Mutating a minibinder against a bacterial antibiotic biosynthesis monooxygenase

The target is an antibiotic biosynthesis monooxygenase from bacteria.

Target sequence: MYVVLAEFLVGAEHTVEFQARVVENAQKSKGHEPGCHQFDVAVAPGEPGRILLYELYDDRAAFDAHLKSPHFLAFDAVVKPWIVEKKVRTFQLVEPAGPQPET

Starting binder sequence: SLLVKEKLIEFKEKYPKAAEVIEELVEEAKEKYGDDPNILSKLLDMVIEKFFEGLEEYGFKSAEEAAEMIGELYQIGKELLKELKANQ

All structures and effects on binding described here are computational predictions, not measurements.

1. Problem: What does S41D, in helix 3 of the starting binder, do to binding? Solution: It is predicted to weaken binding greatly. Binder S41 hydrogen bonds to target E24, whereas D41 forms a salt bridge with target R21 but puts a negative charge beside E24. Binder D45 also ends up near E24, and binder Y74 loses its hydrogen bond to R21. Repulsion and the lost bonds probably outweigh the new salt bridge, and S41 stays.

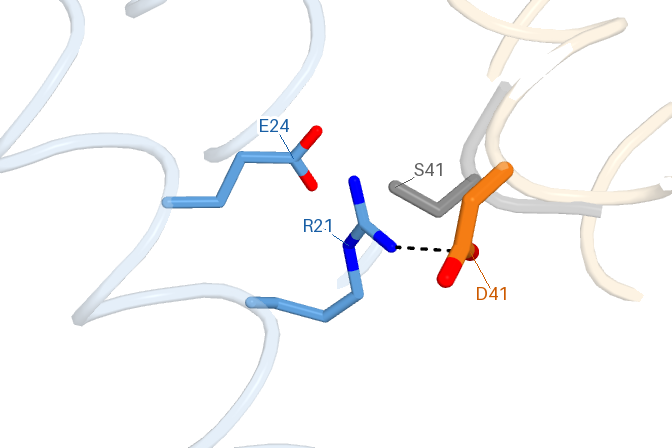
Binder mutation S41D with target R21 and E24, showing the old side chain in gray, the new one in orange and target residues in blue. These views use one predicted model apiece and draw its polar contacts as dashes; some don't hold up in repeat predictions, and the text doesn't count them.

2. Problem: How does the binder fare with A63L, in helix 4? Solution: Predicted binding weakens. A63 only grazes target L73, and the longer leucine rests against it, but binder I48 loses its contact with target P70. The added bulk may shift the binder so that one hydrophobic contact comes at the expense of another. The mutation is dropped.

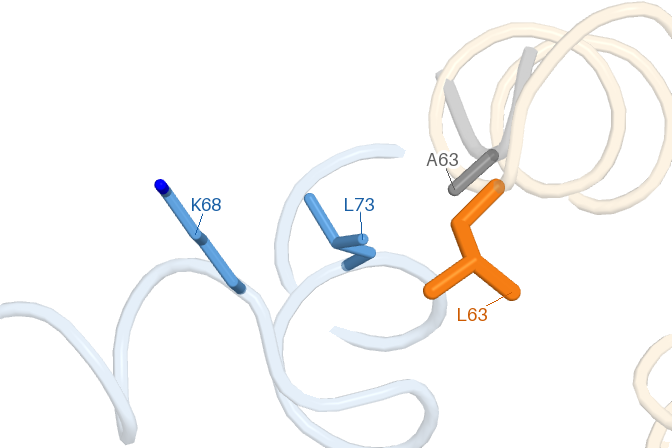
Binder mutation A63L with target K68 and L73.

3. Problem: What follows from A67L, one turn further along helix 4? Solution: This variant is predicted to bind far more weakly and is discarded. The methyl group of binder A67 lies against target L73, and with leucine in its place the binder cannot be placed reliably on the target. Leucine suits a hydrophobic neighbour chemically, so the likely difficulty is lack of room.

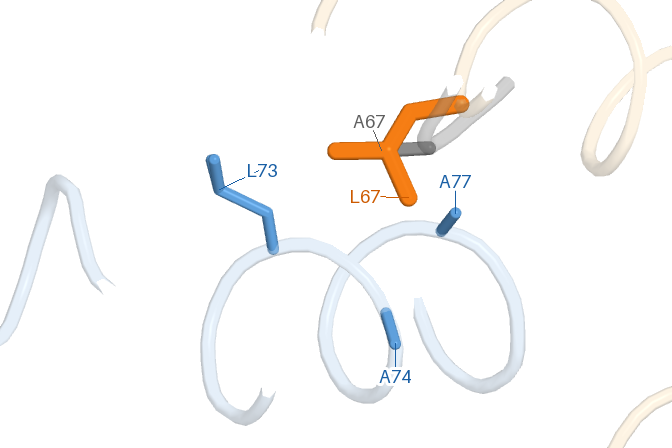
Binder mutation A67L with target L73, A74 and A77.

4. Problem: What does A67V do at the same binder position? Solution: It too is predicted to weaken binding sharply. Alanine's contact with target L73 gives way to a complex too uncertain to interpret. Valine is smaller than leucine, but it branches next to the backbone and is less suited to a helix than alanine, and either feature could matter. The starting binder remains the best design so far.

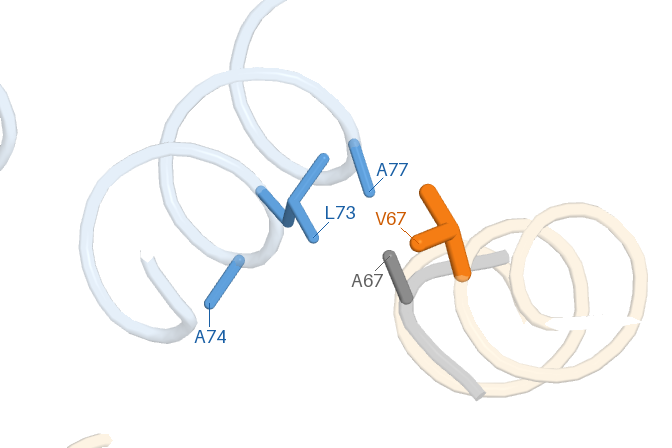
Binder mutation A67V with target L73, A74 and A77.

5. Problem: What happens when I48V in binder helix 3 is combined with K78R in helix 4? Solution: The pair is predicted to strengthen binding. I48 touches target P70 and A74, while the shorter V48 keeps only P70. R78 preserves the lysine's packing and salt bridge with target E17 and also reaches target W82. Arginine's broad, flat charged group is well suited to lying against an aromatic ring, which could explain the gain, but neither mutation is tested alone. Both are carried forward in the best design so far.

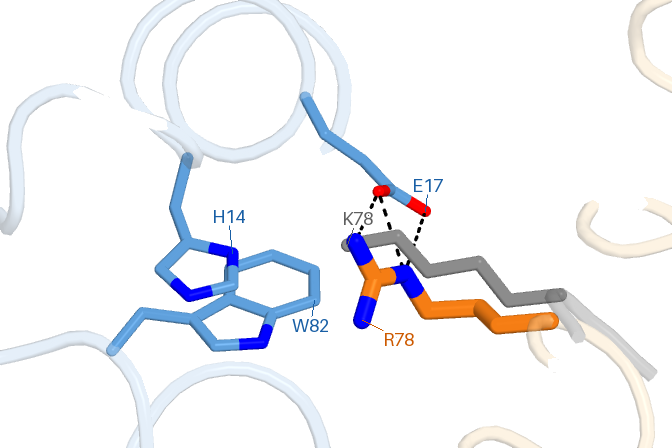
Binder mutation K78R with target H14, E17 and W82.

6. Problem: On this new background, what is the effect of F52M in helix 3? Solution: Binding is predicted to weaken. The ring of binder F52 spans target P70 and L73, but methionine holds only P70, and binder I70 also loses touch with target A74. A flexible chain seems to cover this hydrophobic patch less well than a rigid ring. F52 is retained.

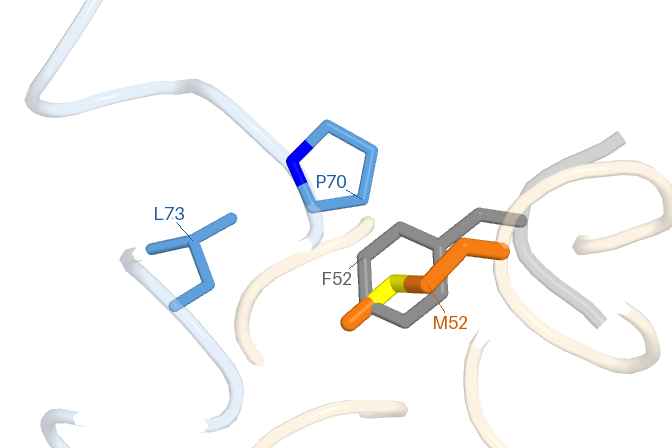
Binder mutation F52M with target P70 and L73.

7. Problem: How does S41N, a neutral amide in binder helix 3, compare with the best design so far? Solution: It is predicted to weaken binding and is not kept. Serine's hydrogen bond to target E24 is exchanged for one from asparagine to target R21. Since no charge is added, repulsion cannot be the whole story at this position. Serine's small size or its particular bond to E24 probably matters too.

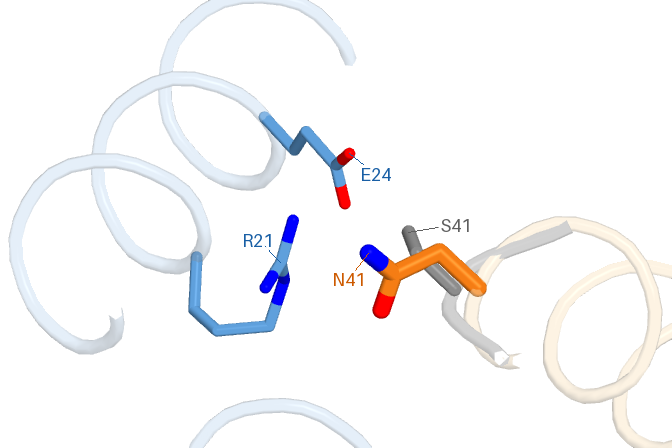
Binder mutation S41N with target R21 and E24.

8. Problem: What comes of F52Y, which adds a hydroxyl to the binder's ring? Solution: A large loss of binding is predicted, so phenylalanine stays. Y52 lies against target P70 and L73 just as F52 does, and the contacts do not explain the result. One possibility is that the hydroxyl is partly shielded from water without finding a hydrogen bond partner.

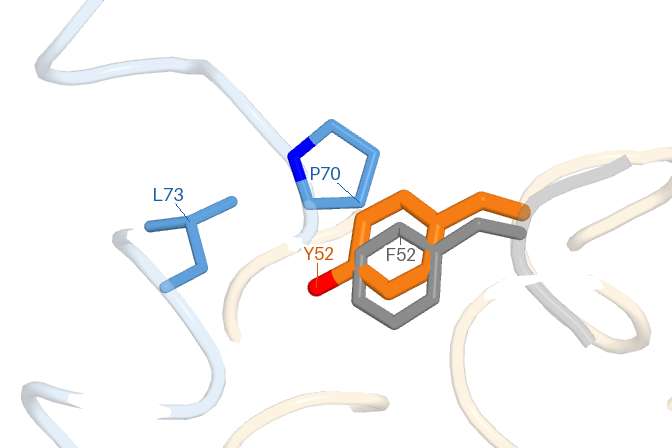
Binder mutation F52Y with target P70 and L73.

9. Problem: How does binding respond to A67S in binder helix 4? Solution: The mutation is predicted to weaken it greatly and is set aside. Serine keeps alanine's contact with target L73, so no lost contact accounts for the drop. A polar hydroxyl may be a poor neighbour for leucine, and serine also favors helices less. Together with the leucine and valine variants, this suggests a site that needs a side chain both small and nonpolar.

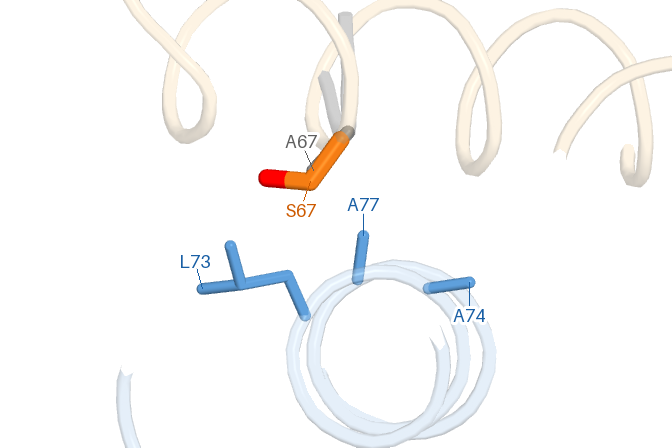
Binder mutation A67S with target L73, A74 and A77.

10. Problem: What is the effect of I70A, which shortens a side chain in binder helix 4? Solution: It is predicted to strengthen binding. I70 rests against target A74, whereas A70 makes no consistent contact with the target, and binder L44 now meets A74 instead. Removing bulk may let helix 3 settle more closely onto the target, so a residue that touches the target is not necessarily helping. I70A joins I48V and K78R in the best design so far.

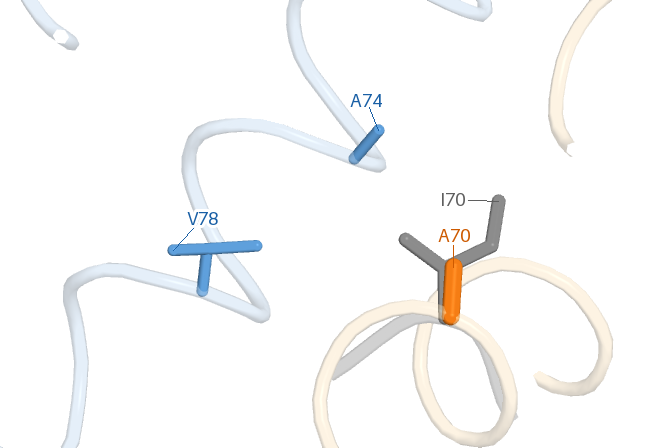
Binder mutation I70A with target A74 and V78.

11. Problem: What do V48I in binder helix 3 and Q75Y in helix 4 do together? Solution: They are predicted to weaken binding severely, and neither is adopted. Beforehand, V48 touches target P70 and Q75 hydrogen bonds to the backbone of target V78. Afterwards, no dependable bound arrangement emerges. Because isoleucine is accommodated at position 48 in the starting binder, replacing glutamine's amide with a bulky ring is the more suspect change, but this variant cannot separate the two.

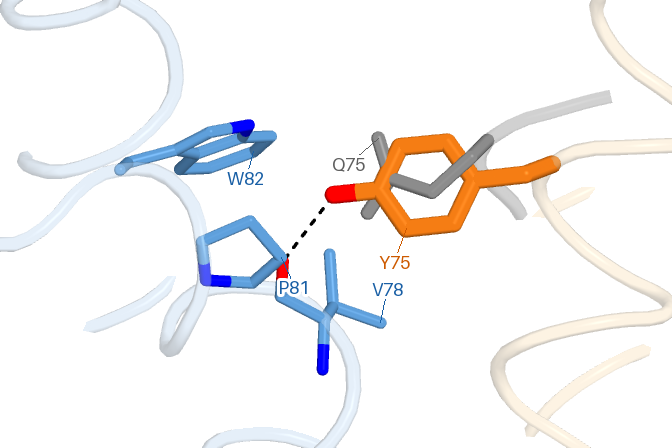
Binder mutation Q75Y with target V78, P81 and W82.

12. Problem: How does the binder fare with S41E in helix 3? Solution: Predicted binding falls steeply. S41 hydrogen bonds to target E24, while the glutamate variant has no well-defined position on the target. Repulsion from E24 is a plausible cause, and it fits the pattern that both acidic replacements bring large losses while neutral asparagine brings a more moderate one. Serine is kept.

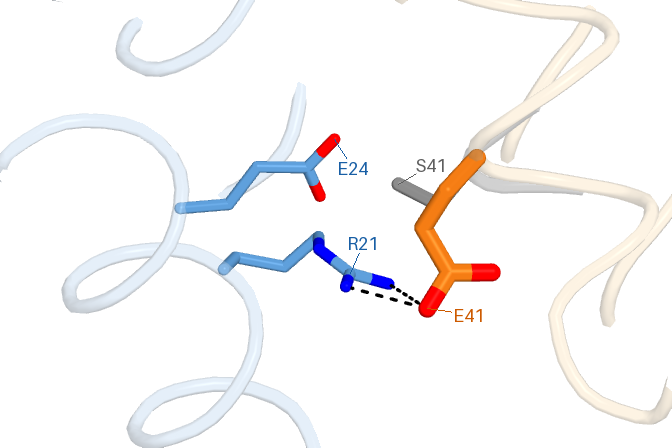
Binder mutation S41E with target R21 and E24.

13. Problem: What happens when D45N turns an acid in binder helix 3 into an amide? Solution: Binding is predicted to become much weaker. The salt bridge from D45 to target K28 is replaced by hydrogen bonds to target E24 and K28, and binder L44 loses its contact with target A74. The two side chains are close in shape, which suggests that the charge pairing with K28 is what counts. D45 stays.

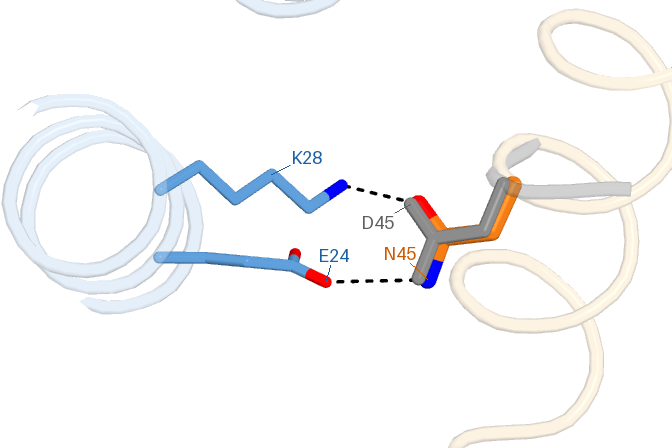
Binder mutation D45N with target E24 and K28.

14. Problem: What happens when E64Q makes the same kind of change in binder helix 4? Solution: Predicted binding is essentially unchanged. Glutamate and glutamine alike only brush target L73. Unlike binder D45, this acid has no salt bridge to the target to lose, which probably explains the indifference. The best design so far keeps E64.

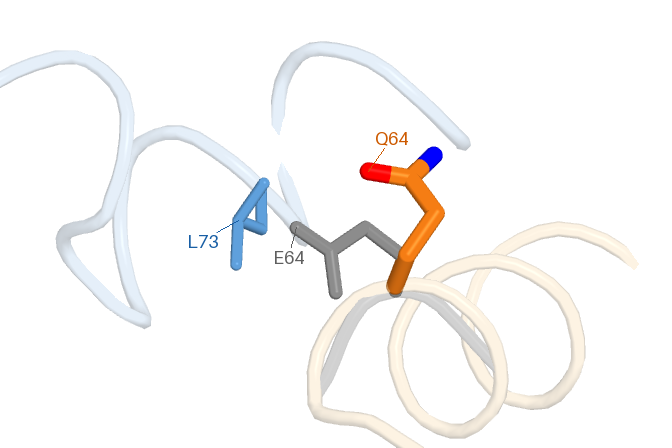
Binder mutation E64Q with target L73.

15. Problem: What does G71D, in binder helix 4, do to binding? Solution: It is predicted to weaken binding greatly and is rejected. G71 makes only glancing contact with target A77 and V78, and with aspartate the binder's placement becomes uncertain. A carboxylate here would probably be pressed against nonpolar side chains, giving up water with no opposite charge to compensate.

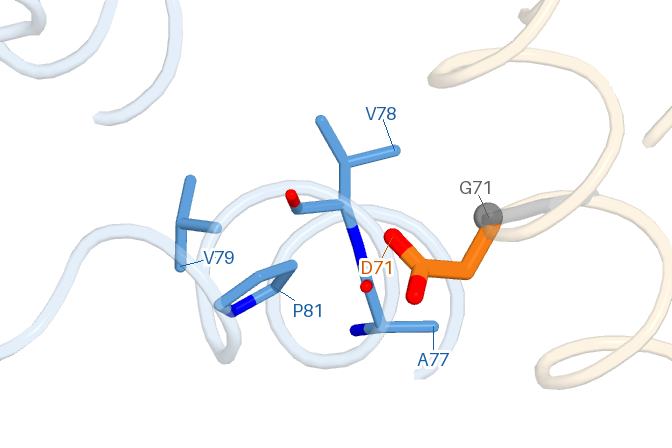
Binder mutation G71D, laid onto the earlier design's pose, with target A77, V78, V79 and P81.

16. Problem: What is the result of Y74I in binder helix 4? Solution: Much weaker binding is predicted. Y74 hydrogen bonds to target E17 and R21 and nestles against both, as well as against target V78 and W82. The isoleucine variant yields no trustworthy complex. Isoleucine is hydrophobic but lacks the reach, flat ring and hydroxyl that apparently let tyrosine serve polar and nonpolar neighbours at once. Y74 remains.

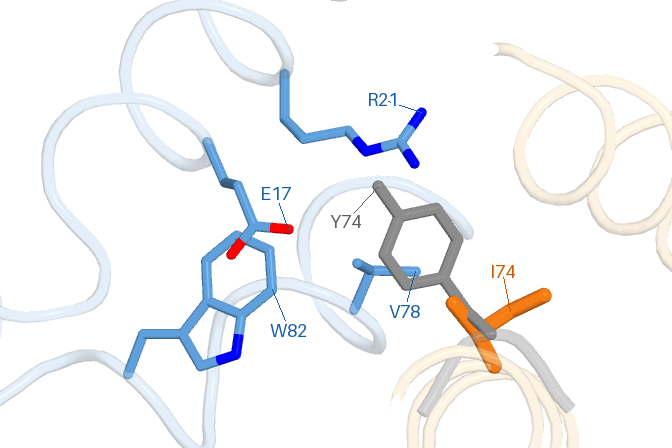
Binder mutation Y74I with target E17, R21, V78 and W82.

17. Problem: How does G71A, which adds a methyl group to binder helix 4, affect binding? Solution: It leaves predicted binding about the same. Alanine sits against target A77 and V78, which glycine scarcely reaches, yet the added contact brings no clear benefit. The site seems to have room for a methyl group, so aspartate's difficulty is more likely its charge or greater size. G71 is retained.

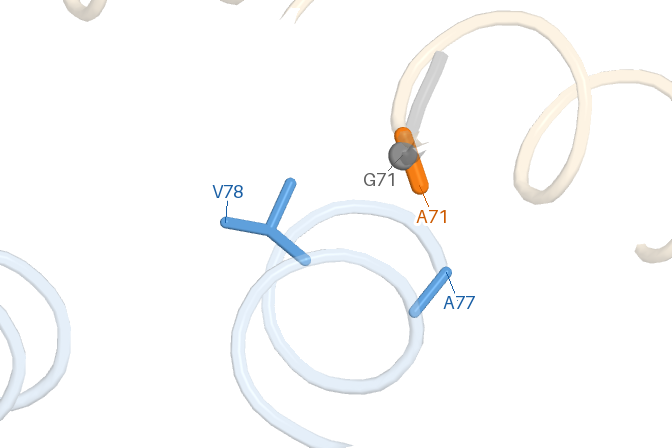
Binder mutation G71A with target A77 and V78.

18. Problem: What is the joint effect of A67G and R78E, both in binder helix 4? Solution: Together they are predicted to weaken binding sharply, and both are dropped. A67 touches target L73, while R78 lies against target E17 and W82 and forms a salt bridge with E17. The variant cannot be positioned with any certainty. Glycine removes the methyl group and may loosen the helix, and glutamate would be expected to repel E17, so either or both could be responsible.

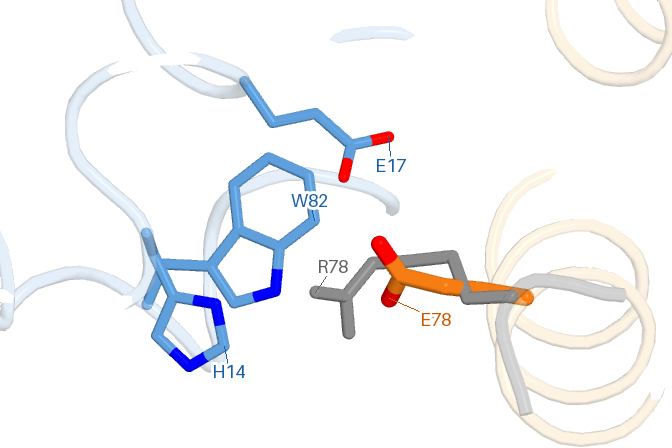
Binder mutation R78E with target H14, E17 and W82.

19. Problem: What does A67V do now that the binder carries I48V, I70A and K78R? Solution: Once again it is predicted to weaken binding greatly. Alanine rests against target L73, and valine again leaves the binding arrangement unresolved. Trimming nearby binder residue 70 has apparently not made a branched side chain any easier to accommodate, and A67 stays.

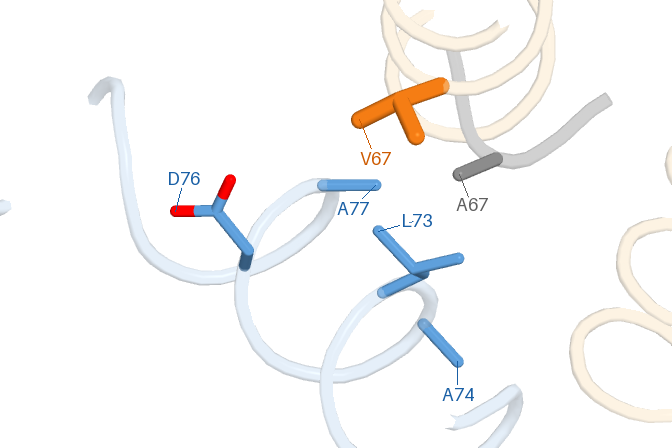
Binder mutation A67V with target L73, A74, D76 and A77.

The best design overall carries I48V, I70A and K78R. It is predicted to bind far more strongly than the starting binder, and its interface is modelled with confidence.

Final binder sequence: SLLVKEKLIEFKEKYPKAAEVIEELVEEAKEKYGDDPNILSKLLDMVVEKFFEGLEEYGFKSAEEAAEMAGELYQIGRELLKELKANQ

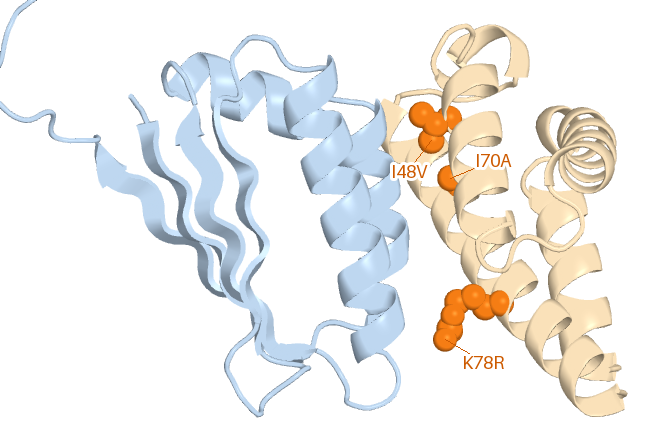
The whole final complex, with the target in pale blue, the binder in pale orange and the side chains that differ from the start as orange spheres.

Against this target, the predictions favor a binder whose helices 3 and 4 match a charged helix and a neighbouring hydrophobic surface. On the charged side, they favor a small, neutral S41 bonding to target E24 and a negative D45 pairing with target K28. Binder Y74 links the two regions, hydrogen bonding to target E17 and R21 while touching target V78 and W82. A positive side chain at binder position 78 pairs with target E17, and arginine there also reaches W82, while binder Q75 bonds to the backbone of target V78. The evidence for these last two positions comes only from paired mutations.

On the hydrophobic side, the predictions favor close fit over bulk: phenylalanine at binder position 52 across target P70 and L73, and alanine at 67 against L73. Alanine is also favored over isoleucine at binder position 70, with binder L44 lying against target A74 and V78 in the final design. Binder V48 covers target P70, though its own contribution is not isolated. Binder position 71 accepts glycine or alanine, and 64 accepts glutamate or glutamine.

The binder changes to avoid, by these predictions, are an acid or asparagine at 41, loss of the charge at 45, methionine or tyrosine at 52, leucine at 63, a larger or polar side chain at 67, aspartate at 71 and isoleucine in place of the tyrosine at 74.